Student: The target is a NifU C-terminal domain protein of the NIF FeS cluster assembly system, from Burkholderiaceae: MSAQLDDFRRALTPTREGLEAAGFDFEVSEVEGRMKLKVIAGAGACEDCLVPKSLFRDMAVAEIREAGLPERDFDIVYPVDGRRS

The starting binder is a nanobody: QVQLVESGGGLVQAGDSLRLSCAASGRTSSILGMGWFRQAPGKERERVASIDLGDSETDYADSVKGRFTISRDNAKRTLYLQMNTLKPEDTAVYYCAAFEGVIFSYWGQGTQVTVSS

Structure prediction before any mutation:
Amino acid sequence: MSAQLDDFRRALTPTREGLEAAGFDFEVSEVEGRMKLKVIAGAGACEDCLVPKSLFRDMAVAEIREAGLPERDFDIVYPVDGRRS
Amino acid sequence: QVQLVESGGGLVQAGDSLRLSCAASGRTSSILGMGWFRQAPGKERERVASIDLGDSETDYADSVKGRFTISRDNAKRTLYLQMNTLKPEDTAVYYCAAFEGVIFSYWGQGTQVTVSS
Repeated sequence: MSAQLDDFRRALTPTREGLEAAGFDFEVSEVEGRMKLKVIAGAGACEDCLVPKSLFRDMAVAEIREAGLPERDFDIVYPVDGRRS
Repeated sequence: QVQLVESGGGLVQAGDSLRLSCAASGRTSSILGMGWFRQAPGKERERVASIDLGDSETDYADSVKGRFTISRDNAKRTLYLQMNTLKPEDTAVYYCAAFEGVIFSYWGQGTQVTVSS
């Protein structure tokens, strides 16, 4: 399973590189059979410049399909999700 | 390189309607979606609305739902924002933006919208 997780991380390289260029970090993990795609804001990152989560999901799914990997359920976590109580 | 040029801003009164336009030019074939942002004096820039150019799926900020409508003209590569029932709180510089990944990375120069009470 960890080897499969690394395959998904590699497939999502275009997304990760775009996020890193905009000042974000990007973590990919697996929880109970679902992939968690976590976007972490660095200093000065424009959080509102992130696309809506539904579009983020569609792009991630397309990258996974392009790499020939099986479709997985995704949980998308944006920085604001952790600050809103 | 993609260029975005906004137009249609101005001074209106509360309750009025206004339609913003955004013309996209250059290498637009890579653009996956577009949106409108606004920034009021002393406030952070906020997303107002966005549209996926592939399936026309839209997203709106809660503060504008039911009043603003984002749309596009496929033939002209033009994005619109129809703003109805305008309020003084809508006063801001409105920016057109586009994305080809998970970040809005192309921006116009902005157009001022001022709503007087």

Where do they meet?

Tutor: All structures and effects on binding here are computed predictions, not measurements. Numbering runs sequentially along each chain, without an antibody scheme.

The target offers a stretch from D48 to P52, flanked by hydrophobic surface: L19, A22 and F24, then L55, F56 and M59, near the acidic D58. In the binder's CDR3, V102 and F104 form backbone hydrogen bonds with target V51 and C49, while F99, V102 and I103 cover the hydrophobic surface. Framework residues F37, R47 and W107 meet target D48 and C49.

Student: With E57->D/F99->Y, does the binder become less sticky?

Tutor: Yes, it is predicted to be less sticky, so the starting design remains the parent. D57 avoids E57's proximity to the like-charged target D58, but Y99 keeps only target V51 and L55, losing M59. Binder D52 and D59 also lose their packing. Neither substitution can be blamed alone.

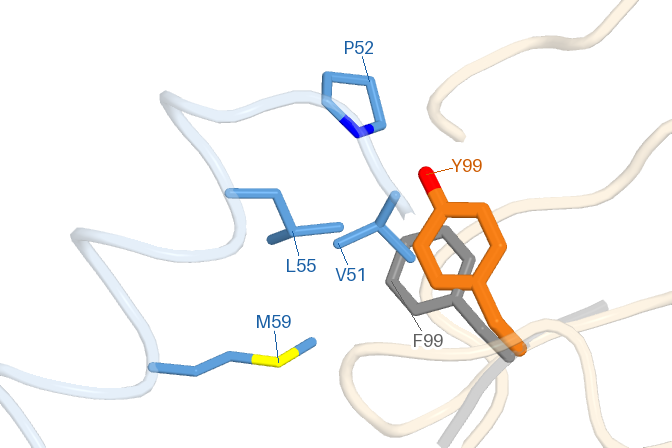
F99->Y, with the old side chain gray, the new one orange, and target V51, P52, L55 and M59 blue. The close-ups each come from a single predicted structure, whose polar contacts are dashed; the discussion ignores those that don't recur across predictions.

Student: Would S50->T/I103->F hold the target more firmly?

Tutor: No, far less firmly in the prediction. Binder I103 nestles among target L19, A22, F24, C49 and L50, and binder S50 grazes target P52. The variant cannot be placed reliably, so its contacts are unknown. A ring may be too bulky at 103, though T50 could contribute.

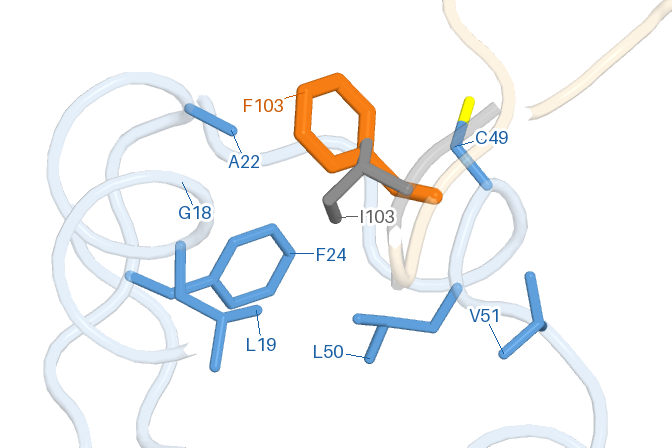
I103->F beside target L19, A22, F24 and C49.

Student: How would you rate D52->N/I103->V: helps, hurts or neutral?

Tutor: It helps predicted binding and becomes the parent. N52 only brushes target L55, where D52 packed, but it removes a negative charge near target D58. V103 keeps just target A22 and C49, while binder V102 gains target M59. Relief of repulsion is a plausible reason, but the two substitutions aren't separated.

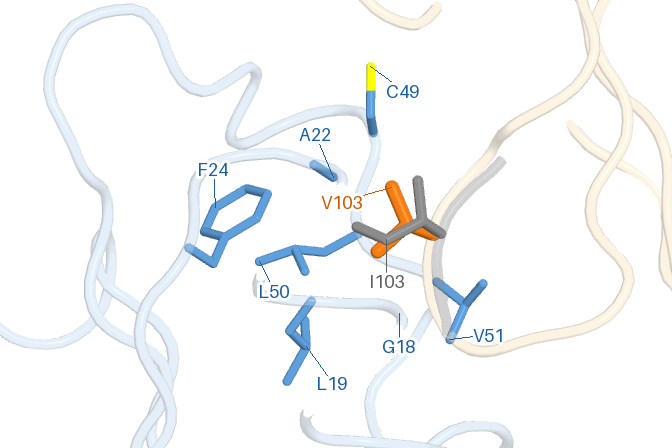
I103->V beside target L19, A22, F24 and C49.

Student: Is F99->G likely to harm binding?

Tutor: Yes, harm is expected. The ring lies against target V51, L55 and M59, whereas glycine makes no lasting contact. Having no side chain may also loosen CDR3.

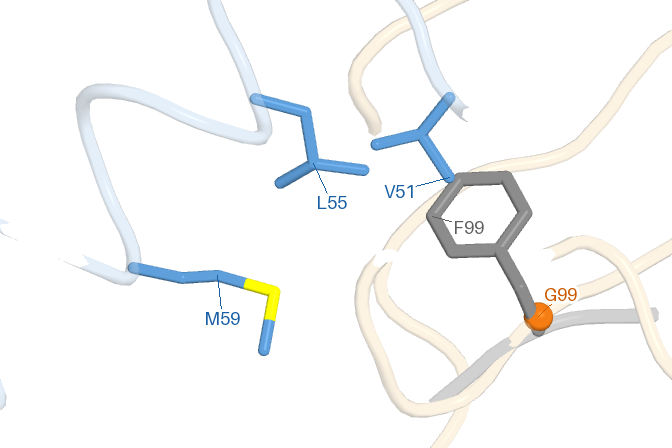
F99->G with target V51, L55 and M59.

Student: With V102->P/S105->T, would the complex be more or less stable?

Tutor: About equally stable, as modelled, so the parent stays. P102 keeps the backbone bond to target V51 and the packing against L19 and F56, trading T15 and M59 for G18. Neither serine nor threonine at 105 engages the target, and binder D55 and E57 come near the like-charged target D58.

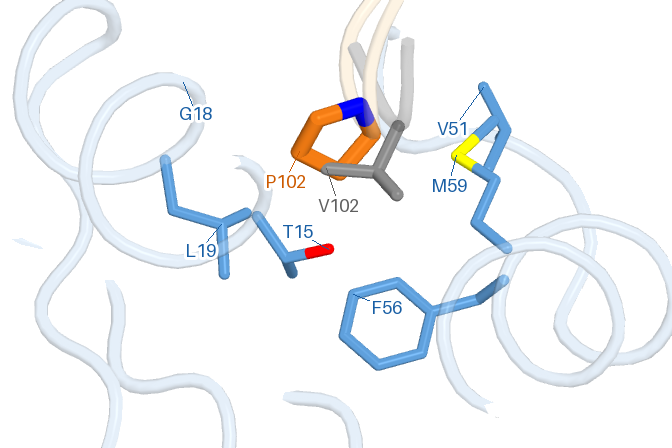
V102->P amid target T15, G18, L19, V51, F56 and M59.

Student: Does F104->H make the binder less sticky?

Tutor: Yes, far less sticky by prediction. F104 both hydrogen-bonds to target C49 through its backbone and rests against it. With histidine, no dependable binding arrangement emerges, which suggests that a smaller, polar ring is a poor replacement.

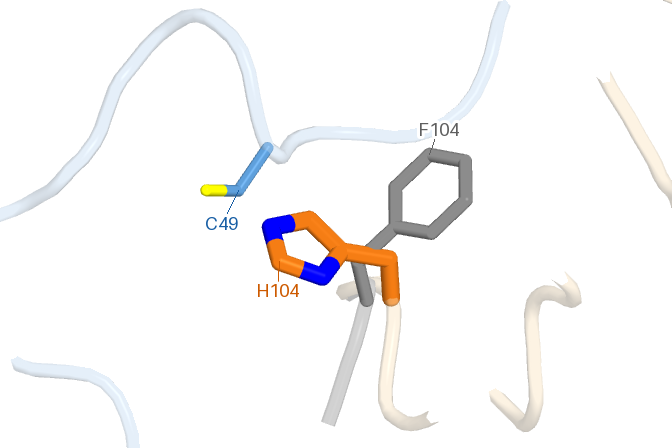
F104->H next to target C49.

Student: Would F99->T give a firmer hold?

Tutor: Yes, the computed hold is firmer, and this is the new parent. T99 keeps target V51 but gives up L55 and M59. Meanwhile binder N52 gains a hydrogen bond to target D58 and binder D59 meets target P52, although binder D55 nears D58's charge. Perhaps a compact, branched side chain lets CDR2 settle while supporting CDR3 as glycine cannot.

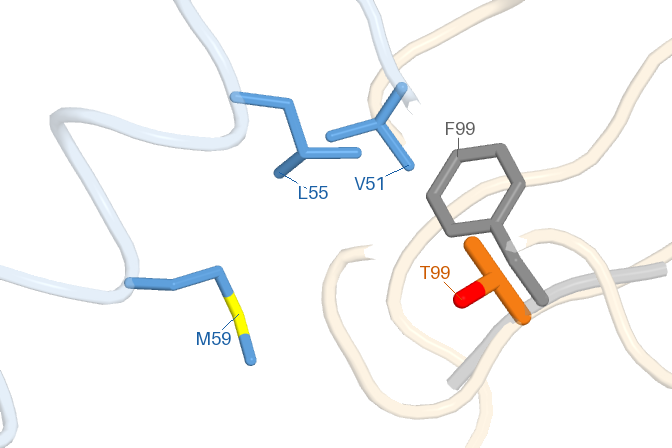
F99->T with target V51, L55 and M59.

Student: Does F104->M help, hurt or do neither?

Tutor: It hurts predicted binding. Methionine retains the backbone bond and packing with target C49 but loses V51. Binder T99 loses V51 too, and binder R47 loses hydrogen bonds to the backbone of target D48 and L50. A flexible chain may brace this region less well than a ring.

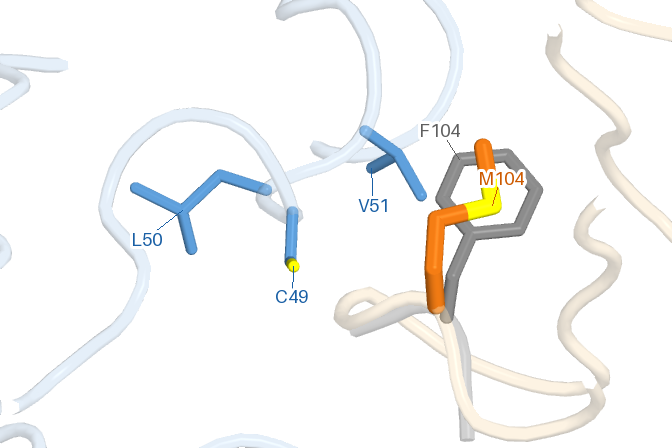
F104->M beside target C49, L50 and V51.

Student: Is G101->K/F104->P likely to be harmful?

Tutor: Yes, it is predicted to be very harmful. In the parent, G101 skims target V51 and M59, and F104 lies against target C49 and V51. The variant has no trustworthy placement, so contacts can't explain the result. Lysine might crowd the loop, and proline lacks a backbone NH to donate.

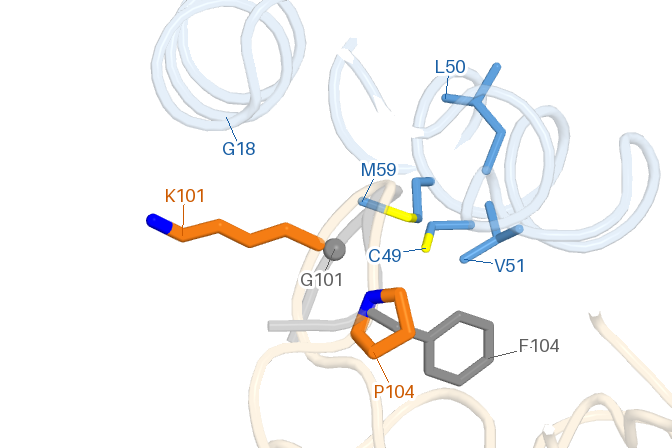
G101->K/F104->P with target G18, C49, V51 and M59.

Student: If V103->Y went in, would the complex be more or less stable?

Tutor: Much less stable, by prediction. Valine touches target L19, A22 and C49; tyrosine reaches F24 and C46 but leaves L19. Next door, binder V102 stops packing against target T15 and V51. The ring probably displaces the loop, which would also fit the variant containing F103.

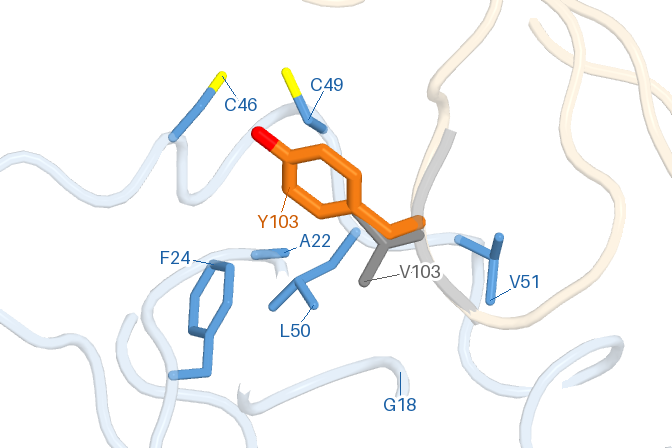
V103->Y near target A22, F24, C46 and C49.

Student: With F104->P alone, is the binder less sticky?

Tutor: Yes, it is modelled as far less sticky. Proline still touches target C49 but cannot donate the backbone hydrogen bond, and it loses V51. Binder W107 also parts from C49. So this substitution needs no K101 to do damage.

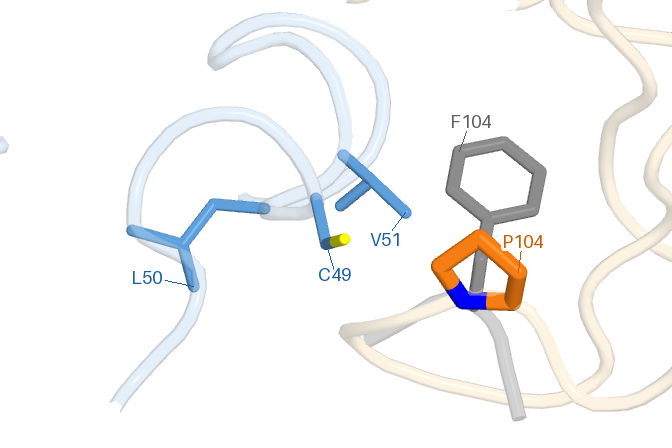
F104->P beside target C49, L50 and V51.

Student: Would F104->L hold on more firmly?

Tutor: No, the predicted hold is far weaker. Leucine preserves the backbone bond but no longer packs against target C49 or V51. Binder F37 loses C49, and binder R47 loses its bonds to target D48. Apparently being hydrophobic isn't enough here, and the ring's shape matters.

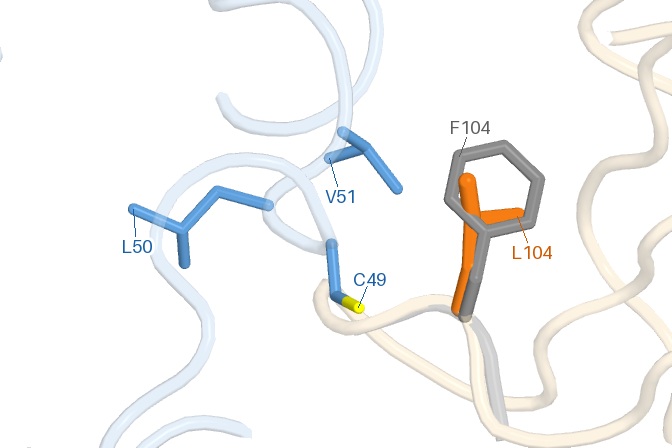
F104->L beside target C49, L50 and V51.

Student: How does E100->M/V102->T rate?

Tutor: It hurts, in the prediction. Position 100 only grazes target M59 either way. T102 keeps the backbone bond to target V51 but loses packing with T15 and V51. Threonine resembles valine in shape, so its hydroxyl may be unwelcome on this greasy surface, though M100 could share the blame.

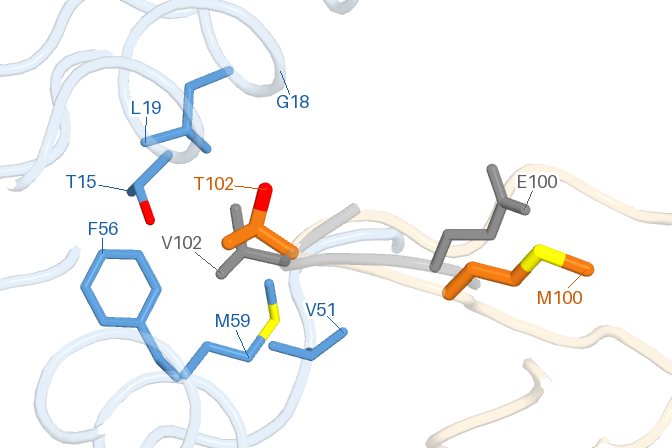
E100->M/V102->T with target T15, L19, V51, F56 and M59.

Student: Is G33->Y likely to harm binding?

Tutor: Yes, severe harm is expected. This CDR1 glycine hardly reaches target L55, whereas tyrosine lies against V51, P52 and L55. But binder N52 loses its bond to target D58, and binder D59 and T99 lose their packing. The ring seems to act as a wedge, making contacts at its neighbours' expense.

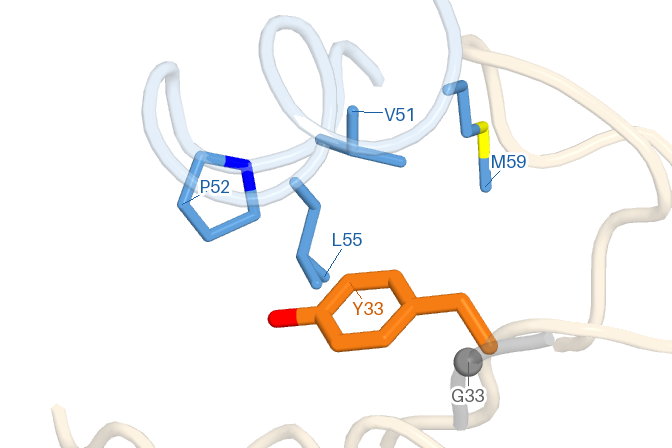
G33->Y near target V51, P52, L55 and M59.

Student: Would D55->E/D59->S make the complex more or less stable?

Tutor: Less stable, as computed. E55 leaves a negative charge near target D58, and S59 touches target P52 as aspartate does. Binder R47 loses bonds to the backbone of target D48 and L50, which may matter, but the substituted residues' own contacts don't explain the decline.

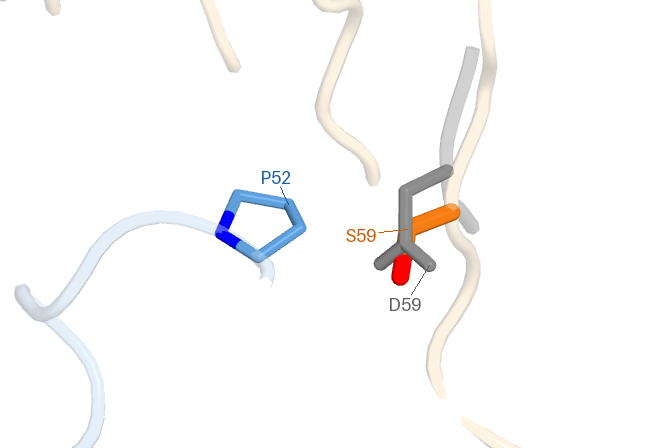
D59->S next to target P52.

Student: Does S50->G leave the binder less sticky?

Tutor: Yes, far less sticky in the prediction. Serine has only a glancing contact with target P52, and glycine has none that persists. That hardly explains so large an effect; serine may support the binder's own structure.

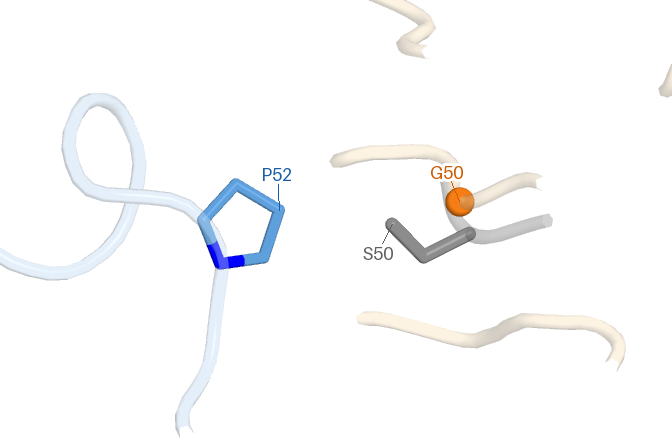
S50->G next to target P52.

Student: Would V102->Y grip more firmly?

Tutor: No, less firmly, as modelled. Tyrosine adds hydrogen bonds to target T15 and E63 and keeps most of valine's contacts, apart from the packing against V51. However, binder F37 loses target C49, and binder R47 loses bonds to the backbone of target D48 and L50. The extra bulk may shift the framework away.

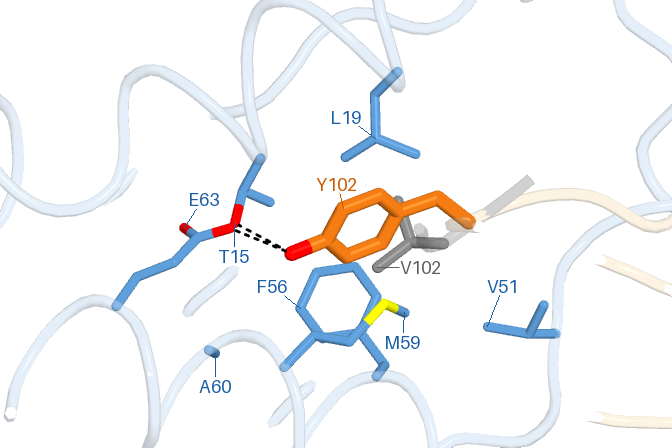
V102->Y amid target T15, L19, V51, F56, M59 and E63.

Student: And V102->P alone: helps, hurts or neutral?

Tutor: It helps predicted binding and is carried forward. Proline keeps target T15, L19, F56 and M59 and adds G18, while binder V103 gains target F24. Positions 99 and 102 stop packing against target V51, but the backbone bond survives, since proline can still accept through its carbonyl. Its ring may steady the loop. The earlier neutral variant with P102 also had T105 and F99, so either could account for the difference.

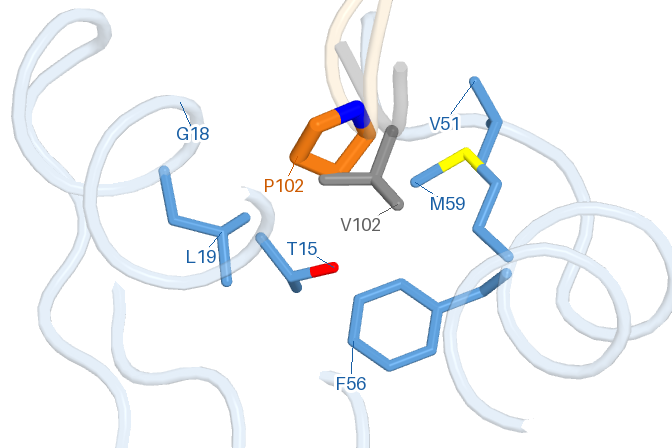
V102->P amid target T15, G18, L19, V51, F56 and M59.

Student: Which design is best overall?

Tutor: The one carrying D52->N/F99->T/V102->P/I103->V, predicted to bind far better than the start: QVQLVESGGGLVQAGDSLRLSCAASGRTSSILGMGWFRQAPGKERERVASINLGDSETDYADSVKGRFTISRDNAKRTLYLQMNTLKPEDTAVYYCAATEGPVFSYWGQGTQVTVSS

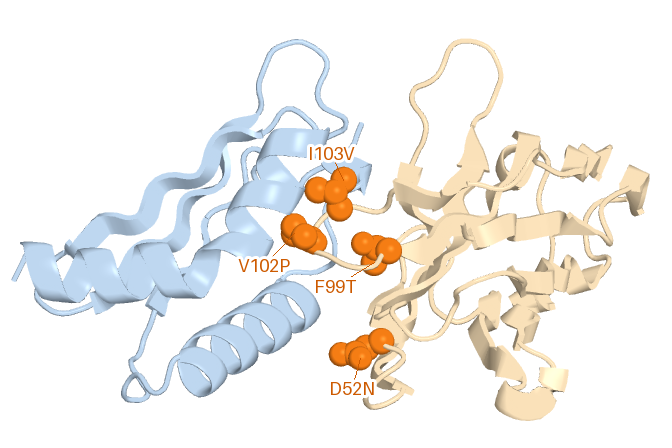
The final complex, with the target pale blue, the binder pale orange, and side chains that differ from the start as orange spheres.

Student: So what does this target want from a binder?

Tutor: The predictions favor a CDR3 whose positions 102 and 104 pair with the backbone of target V51 and C49. They favor compact, nonpolar residues at 102 and 103, here proline and valine, against the surface around target L19. At 104 they prefer phenylalanine to every replacement tried, with binder F37, R47 and W107 holding the same stretch of the target.

Around that core, they favor threonine at binder position 99, a neutral hydrogen-bonding residue at 52 facing target D58, and keeping binder G33 and S50. They argue against aromatic bulk at 33, 102 or 103, glycine at 50 or 99, and new contacts that come at the cost of the framework's hold.